A tryptophan, next to an arginine in a loop, marks this site on the target, a DUF1878 domain-containing protein from Bacillota. Most of the remaining site is helical and rich in acidic residues. The binder is an 85-residue minibinder. All structures and binding changes here are computational predictions, not lab measurements.

Target sequence: MDSREQITRLENEVRELKTTLEELEFRQDLIFHDSPVNRIIYEYKVTKQQYDKVMDLMDQYREKIENNEKVSHGVFEQKIYDLIPQQSGNYHFVEFLAAAFKEENRWEEVFLTLYSDMPKFKNLKERG

Starting binder: SPEESAREAWEGVDKALRRHAYGDMKDEEALMQLRKAFRRLANNPSLSEDVRERSREAVRLAEEGRLEELLELARGLLKEAKAAQ

At the start, the binder's first helix offers K15 to target D56, R19 to target M55, D56, D59 and W107, and Y22 to target R62 and E66. D24, in the following loop, meets target R62, R106 and W107, while K36 on the second helix lies near target K48. Each mutant is made from, and compared with, the parent sequence, meaning the best design so far.

The first mutant is D24L, and the predicted call is sharply reduced binding. In the parent sequence, this loop aspartate forms a salt bridge with target R62, rests against W107 and hydrogen-bonds to it, and reaches R106 through a backbone hydrogen bond. Leucine is similar in size but has no polar group, and the mutant cannot be placed reliably on the target. This parent probably depends on the carboxylate's contacts.

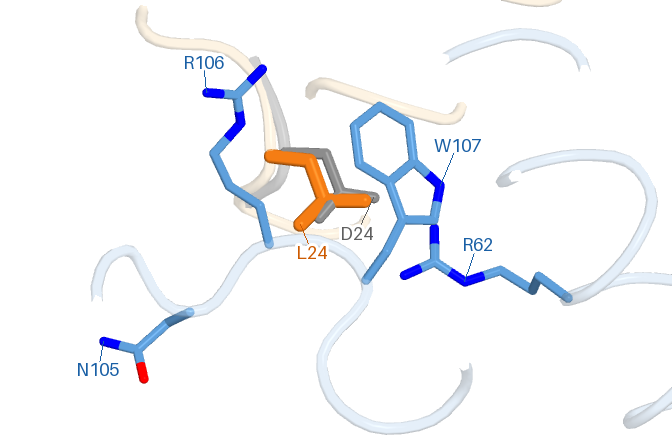
D24L laid onto the parent's pose near target R62, R106 and W107, with the old side chain in gray, the new one in orange and target residues in blue. The close-ups each come from a single predicted structure, whose polar contacts are dashed; the description keeps to bonds found in a majority of the models.

Mutant D24Q is predicted to be strongly affinity-lowering. Glutamine can still form hydrogen bonds, but it is longer than aspartate and has no charge to pair with target R62. No dependable binding mode emerges, which suggests that polarity alone cannot replace the aspartate.

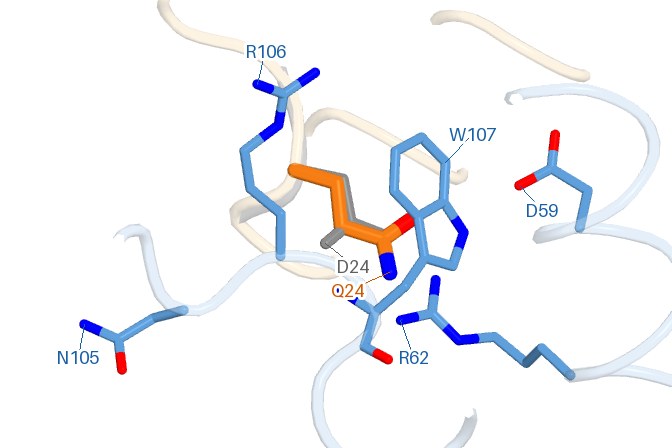
D24Q laid onto the parent's pose, with target D59, R62, R106 and W107.

Modelled engagement of the target by the G23D mutant wanes steeply. The binder's loop glycine only grazes target N105 and R106, so lost contacts do not explain why the complex becomes uncertain. The turn may need backbone angles that favor glycine, or the added carboxylate may be unwelcome near target D59.

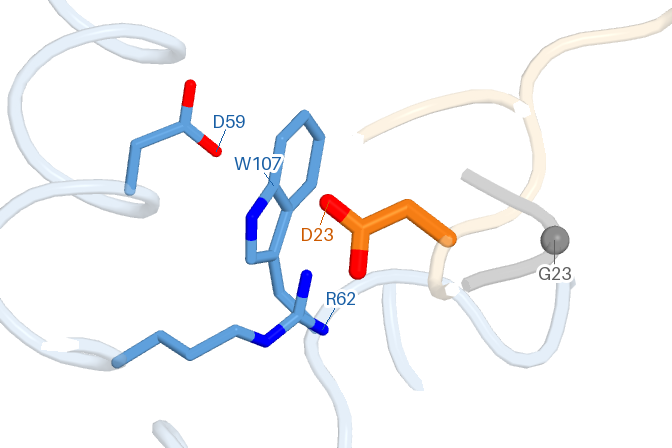
G23D laid onto the parent's pose, with target D59, R62 and W107.

One would expect the R19N mutant to bind far more weakly than the parent sequence. From the binder's first helix, arginine lays its long side chain against target M55 and W107 and pairs its charge with D56 and D59. Asparagine is short and neutral, so it probably does neither job, and the mutant finds no convincing position on the target.

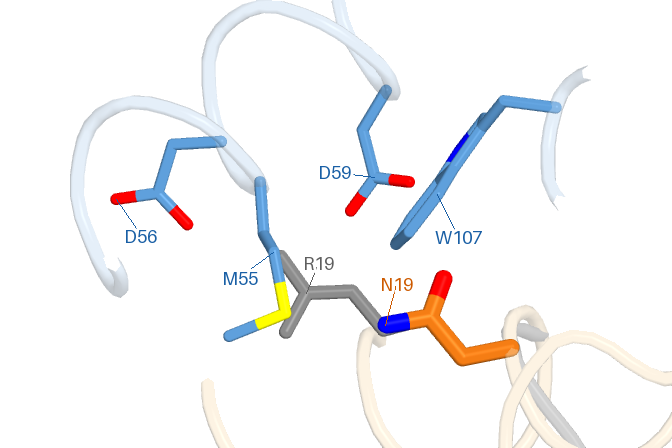
R19N laid onto the parent's pose, with target M55, D56, D59 and W107.

For K26P, the prediction is enhanced binding. The lysine, in the binder's loop, has no lasting contact with the target, whereas proline rests against target R106. Contacts also appear along the second helix: binder E29 gains a hydrogen bond to target Y51 and a salt bridge with R106, and binder M32 meets target H33. Proline restricts the backbone, so it may steady the loop and help present that helix. K26P joins the parent sequence.

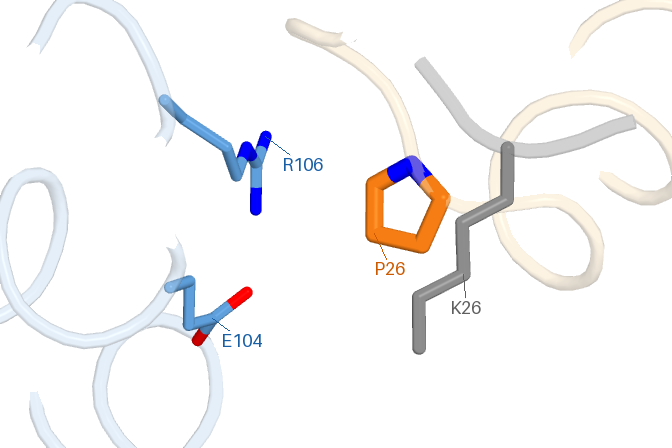
K26P beside target E104 and R106.

Mutant Y22R is computed to be affinity-preserving. In the current parent, this first-helix tyrosine leans on target R62. Arginine keeps that contact, although it brings like charges together, and elsewhere binder R39 loses its salt bridge with target E25. Neither change appears to cost much, but with no gain the tyrosine stays.

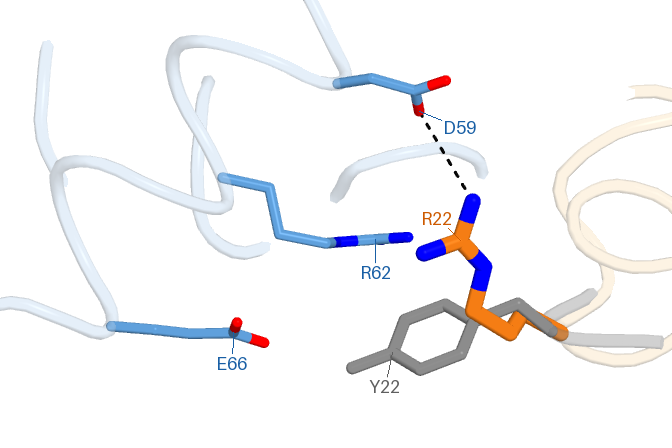
Y22R with target D59, R62 and E66.

Predicted engagement by the E29W mutant persists about unchanged. On the binder's second helix, glutamate hydrogen-bonds to target Y51 and pairs with R106, while tryptophan lies against target F26, D29 and H33 instead. Binder D24 gains a hydrogen bond to target W107, but binder P26, M32 and Q33 lose their respective contacts with target R106, H33 and K48. This looks like an even trade, and the mutation is not kept.

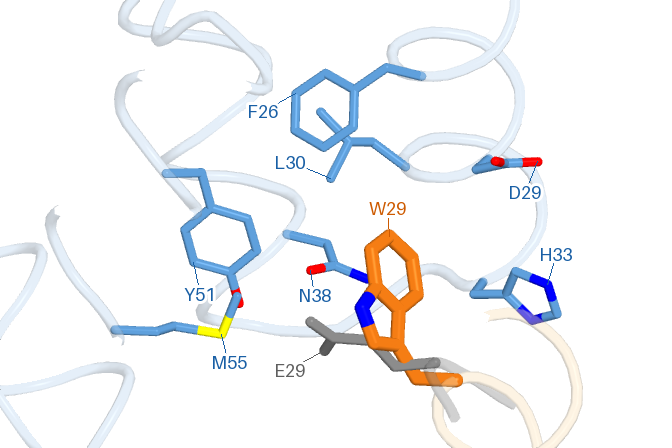
E29W among target F26, D29, H33 and Y51.

The R19A mutant is expected to hold the target much more weakly than the parent sequence does. A methyl group offers no charge for target D56 and D59 and little surface for M55 and W107, and the modelled complex is unreliable. Together with R19N, this suggests that the position needs arginine's reach, its charge or both, even with binder P26 in place.

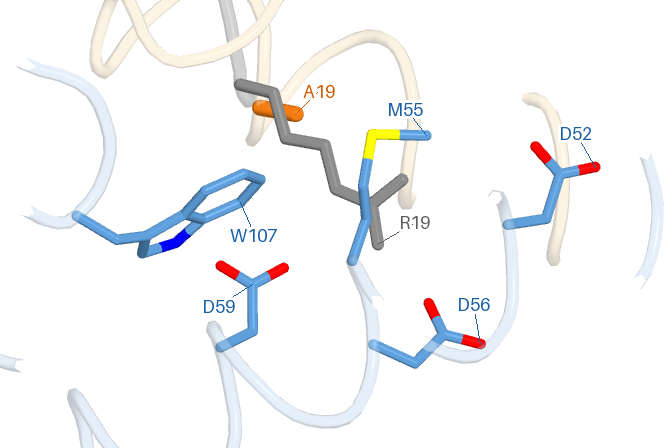
R19A with target D52, M55, D56, D59 and W107.

The predicted call on D24W is a large loss of binding. Tryptophan removes the charge that pairs with target R62 and puts a bulky ring system where aspartate fits against target W107. It may be hard to accommodate in this parent, but without a trustworthy arrangement of the two chains the cause remains open.

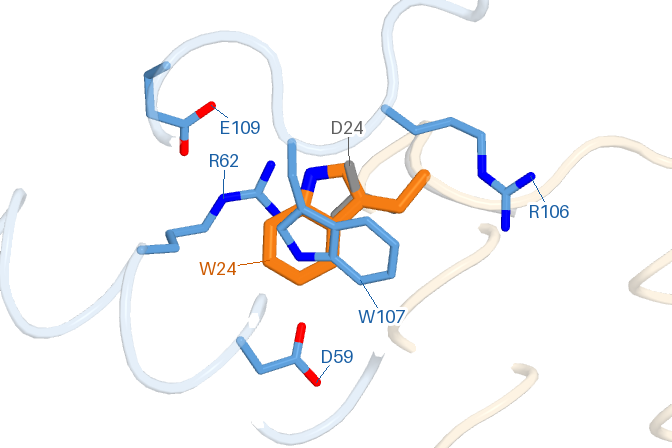
D24W laid onto the parent's pose, with target R62, R106, W107 and E109.

Mutant Q33W is predicted to be affinity-enhancing. Glutamine, on the binder's second helix, offers only a hydrogen bond to target K48. Tryptophan spreads across target K48, Y51, D52 and M55, where an aromatic ring, a methionine and the lysine's carbon chain plausibly suit a broad, flat partner. Binder K15 and R19 also gain salt bridges with target D52, and binder D24 gains a hydrogen bond to target W107, although binder M32 leaves target H33. Q33W is carried forward alongside K26P.

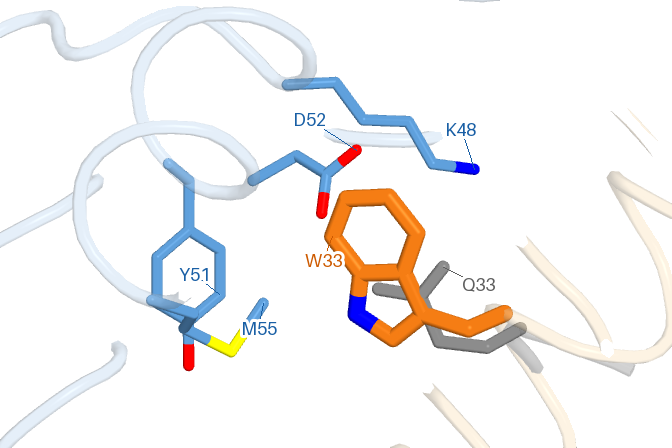
Q33W with target K48, Y51, D52 and M55.

With K36F, modelled engagement of the target intensifies. The lysine on the binder's second helix lies against target K48, another positive residue. Phenylalanine keeps that contact and extends it to target E22, E25 and F26. The gain may come from covering more surface, from removing a like charge, or from both. The parent sequence now carries K26P+Q33W+K36F.

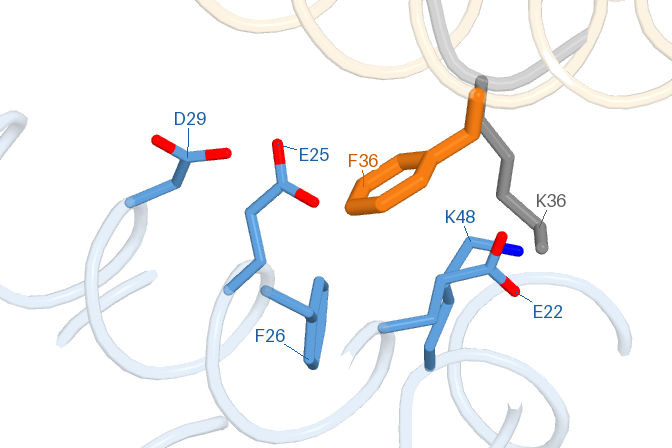
K36F with target E22, E25, F26 and K48.

One would expect the M32Y mutant to bind about as tightly as the parent sequence. This second-helix methionine sits against target F26 and D29, and tyrosine keeps those contacts while also reaching K48. However, binder R35 loses its salt bridge with target D29, and binder F36 loses touch with target E25 and F26. The neighboring rings may be competing for the same surface. Methionine is retained.

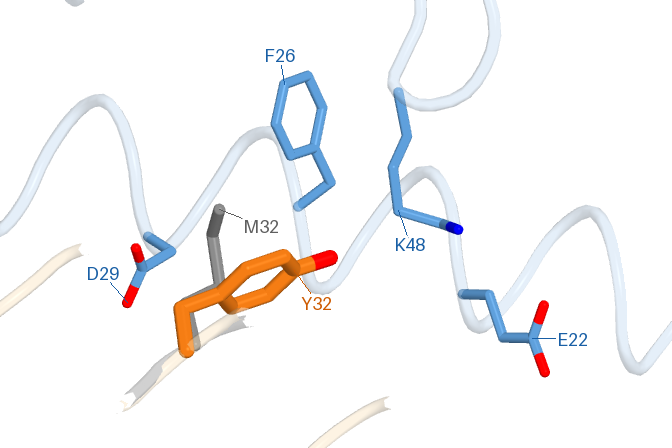
M32Y with target E22, F26, D29 and K48.

For D24Y, the prediction is essentially no effect on binding. Tyrosine gives up the salt bridge with target R62, but also removes a negative charge from beside target D59. It lies against target R62, R106 and W107, keeps the backbone hydrogen bond to R106 and adds a hydrogen bond to E109, while binder Y22 loses contact with target R62. Aspartate is therefore replaceable here, though it stays in the parent. Tyrosine's own contacts may compensate, or the remodelled second helix may make the loop more forgiving. Leucine, glutamine and tryptophan are tested only in earlier parents, so these explanations cannot be separated.

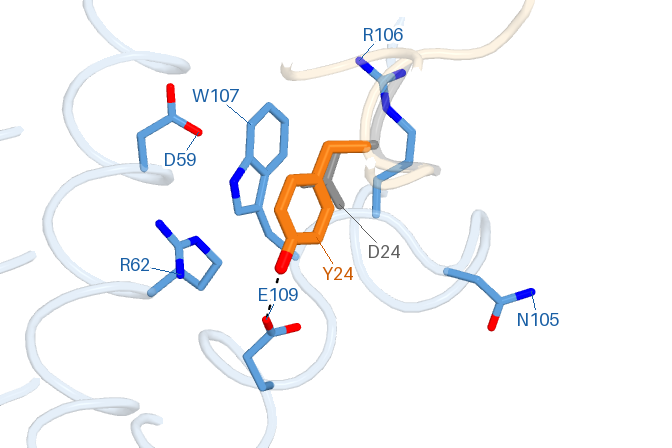
D24Y among target D59, R62, R106, W107 and E109.

Mutant Y22L comes out as affinity-preserving in the prediction. Tyrosine on the binder's first helix rests on target R62, and leucine hardly reaches it. That contact seems to contribute little, and the parent sequence is unchanged.

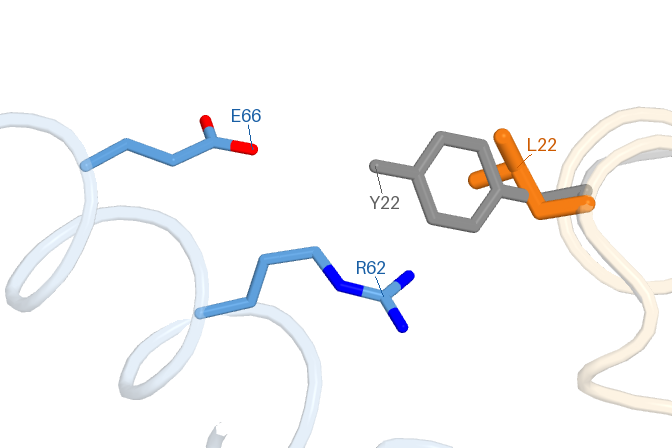
Y22L near target R62 and E66.

Computed engagement by the F36Y mutant holds roughly steady. The ring stays against target F26 and K48, giving up E22 and E25 while gaining a hydrogen bond to target D29. Binder E28 and E29 gain hydrogen bonds to target H33 and N38 respectively, but E29 loses its salt bridge with target R106. Either aromatic residue appears to serve, and phenylalanine stays.

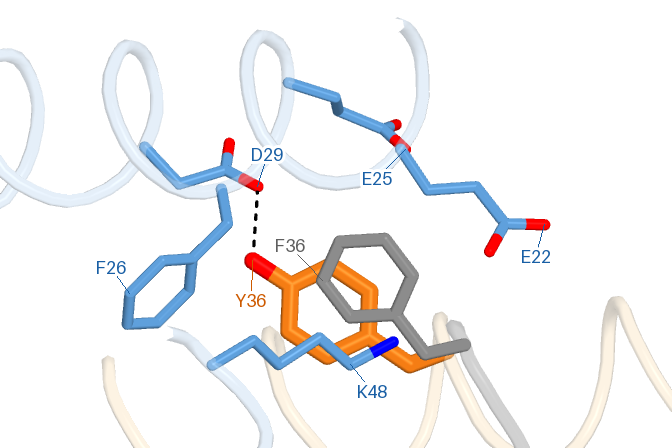
F36Y with target E22, E25, F26, D29 and K48.

The F36L mutant would be expected to bind more weakly than the parent sequence. Leucine retains contact with target K48 but not with E22, E25 or F26. Since tyrosine is tolerated and leucine is also nonpolar, the position probably rewards the reach and flat face of a ring more than hydrophobicity alone. The mutation is dropped.

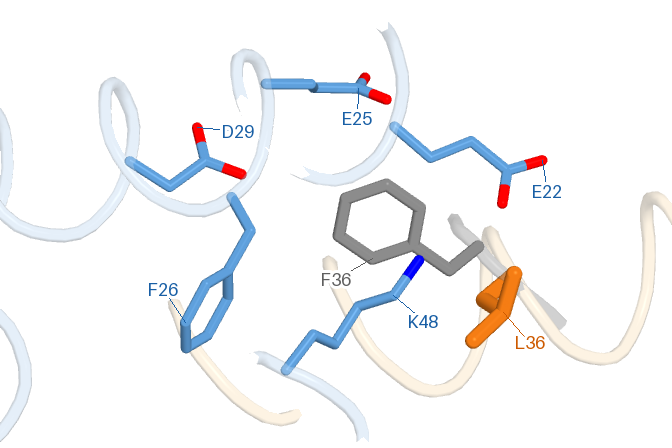
F36L with target E22, E25, F26 and K48.

The predicted call on M25R is reduced binding. At this position in the binder's loop, both side chains touch target M55, but the mutant loses the salt bridge from binder E29 to target R106. Arginine may disturb that pairing, or its charge may sit poorly against the target's methionine. Binder M25 is kept.

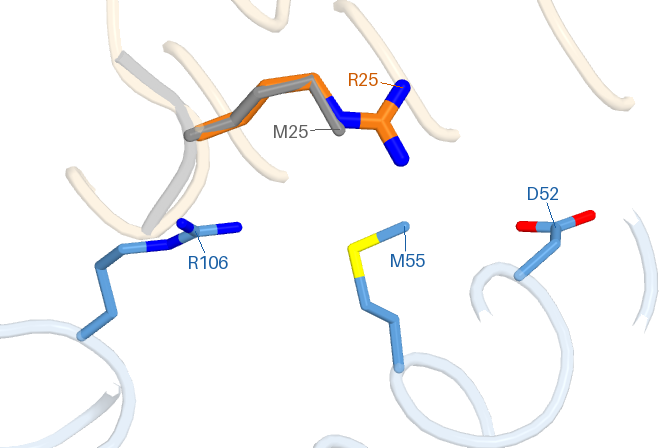
M25R with target D52, M55 and R106.

Mutant Y22D is modelled as affinity-preserving. Aspartate could in principle pair with target R62, yet it only brushes the residue on which tyrosine rests. With arginine, leucine and aspartate all tolerated, binder position 22 looks peripheral, and it remains tyrosine.

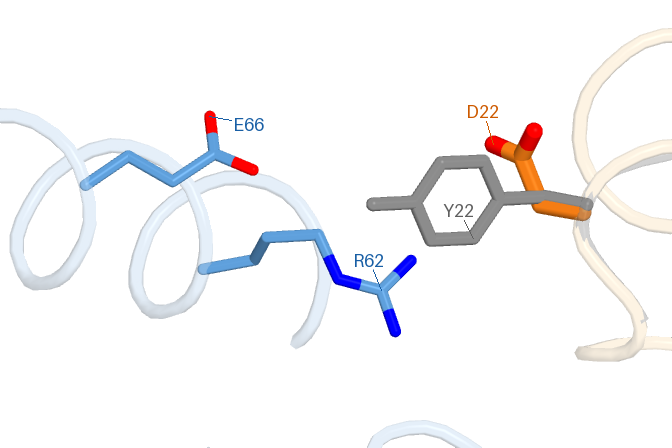
Y22D near target R62 and E66.

Predicted engagement by the E28Q mutant stays about the same. Glutamate, early in the binder's second helix, touches target H33, and glutamine keeps that contact and adds a hydrogen bond to it. Exchanging the charge for this bond brings no evident benefit, so the mutation is not adopted.

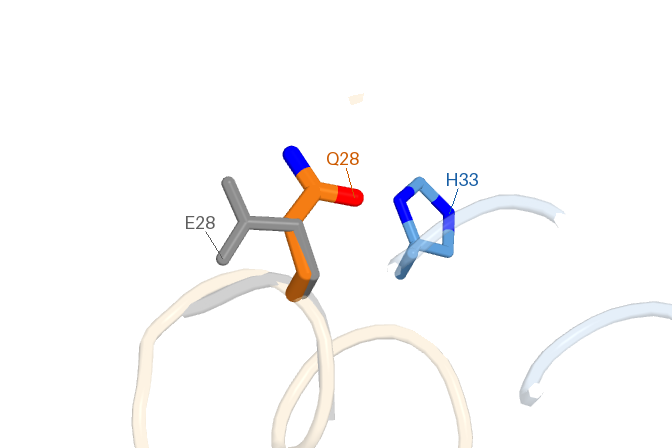
E28Q beside target H33.

The best design overall is K26P+Q33W+K36F, which has a confidently modelled interface and is predicted to bind far better than the starting binder.

Its sequence: SPEESAREAWEGVDKALRRHAYGDMPDEEALMWLRFAFRRLANNPSLSEDVRERSREAVRLAEEGRLEELLELARGLLKEAKAAQ

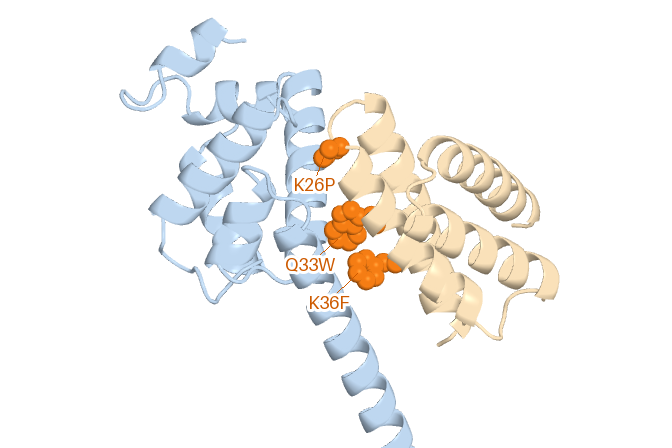
The whole final complex, with the target in pale blue, the binder in pale orange and the side chains of K26P+Q33W+K36F as orange spheres.

The predictions favor a binder that combines charged anchors with aromatic packing. On the first helix, they favor a long, positive side chain at position 19, where arginine reaches target D52, D56 and D59 while lying against M55 and W107. In the binder's loop, they favor glycine at 23, methionine over arginine at 25, and proline at 26 against target R106. Position 24 is best filled by a residue that engages target R62, R106 and W107, as aspartate does and as tyrosine also can in the final parent.

On the second helix, the predictions favor tryptophan at 33 over target K48, Y51, D52 and M55, and phenylalanine or tyrosine at 36 against target F26 and K48. Binder positions 22, 28, 29 and 32 accept the substitutions tried without improving, and new contacts at 29 and 32 come at the expense of existing ones. Binder K15, R35 and R39 pair with acidic target residues, but their importance is untested. The choices to avoid, as far as predicted binding goes, are a short neutral residue at 19, aspartate at 23, arginine at 25 and leucine or lysine at 36, along with leucine, glutamine or tryptophan at 24, at least in a binder that lacks the aromatic residues at 33 and 36.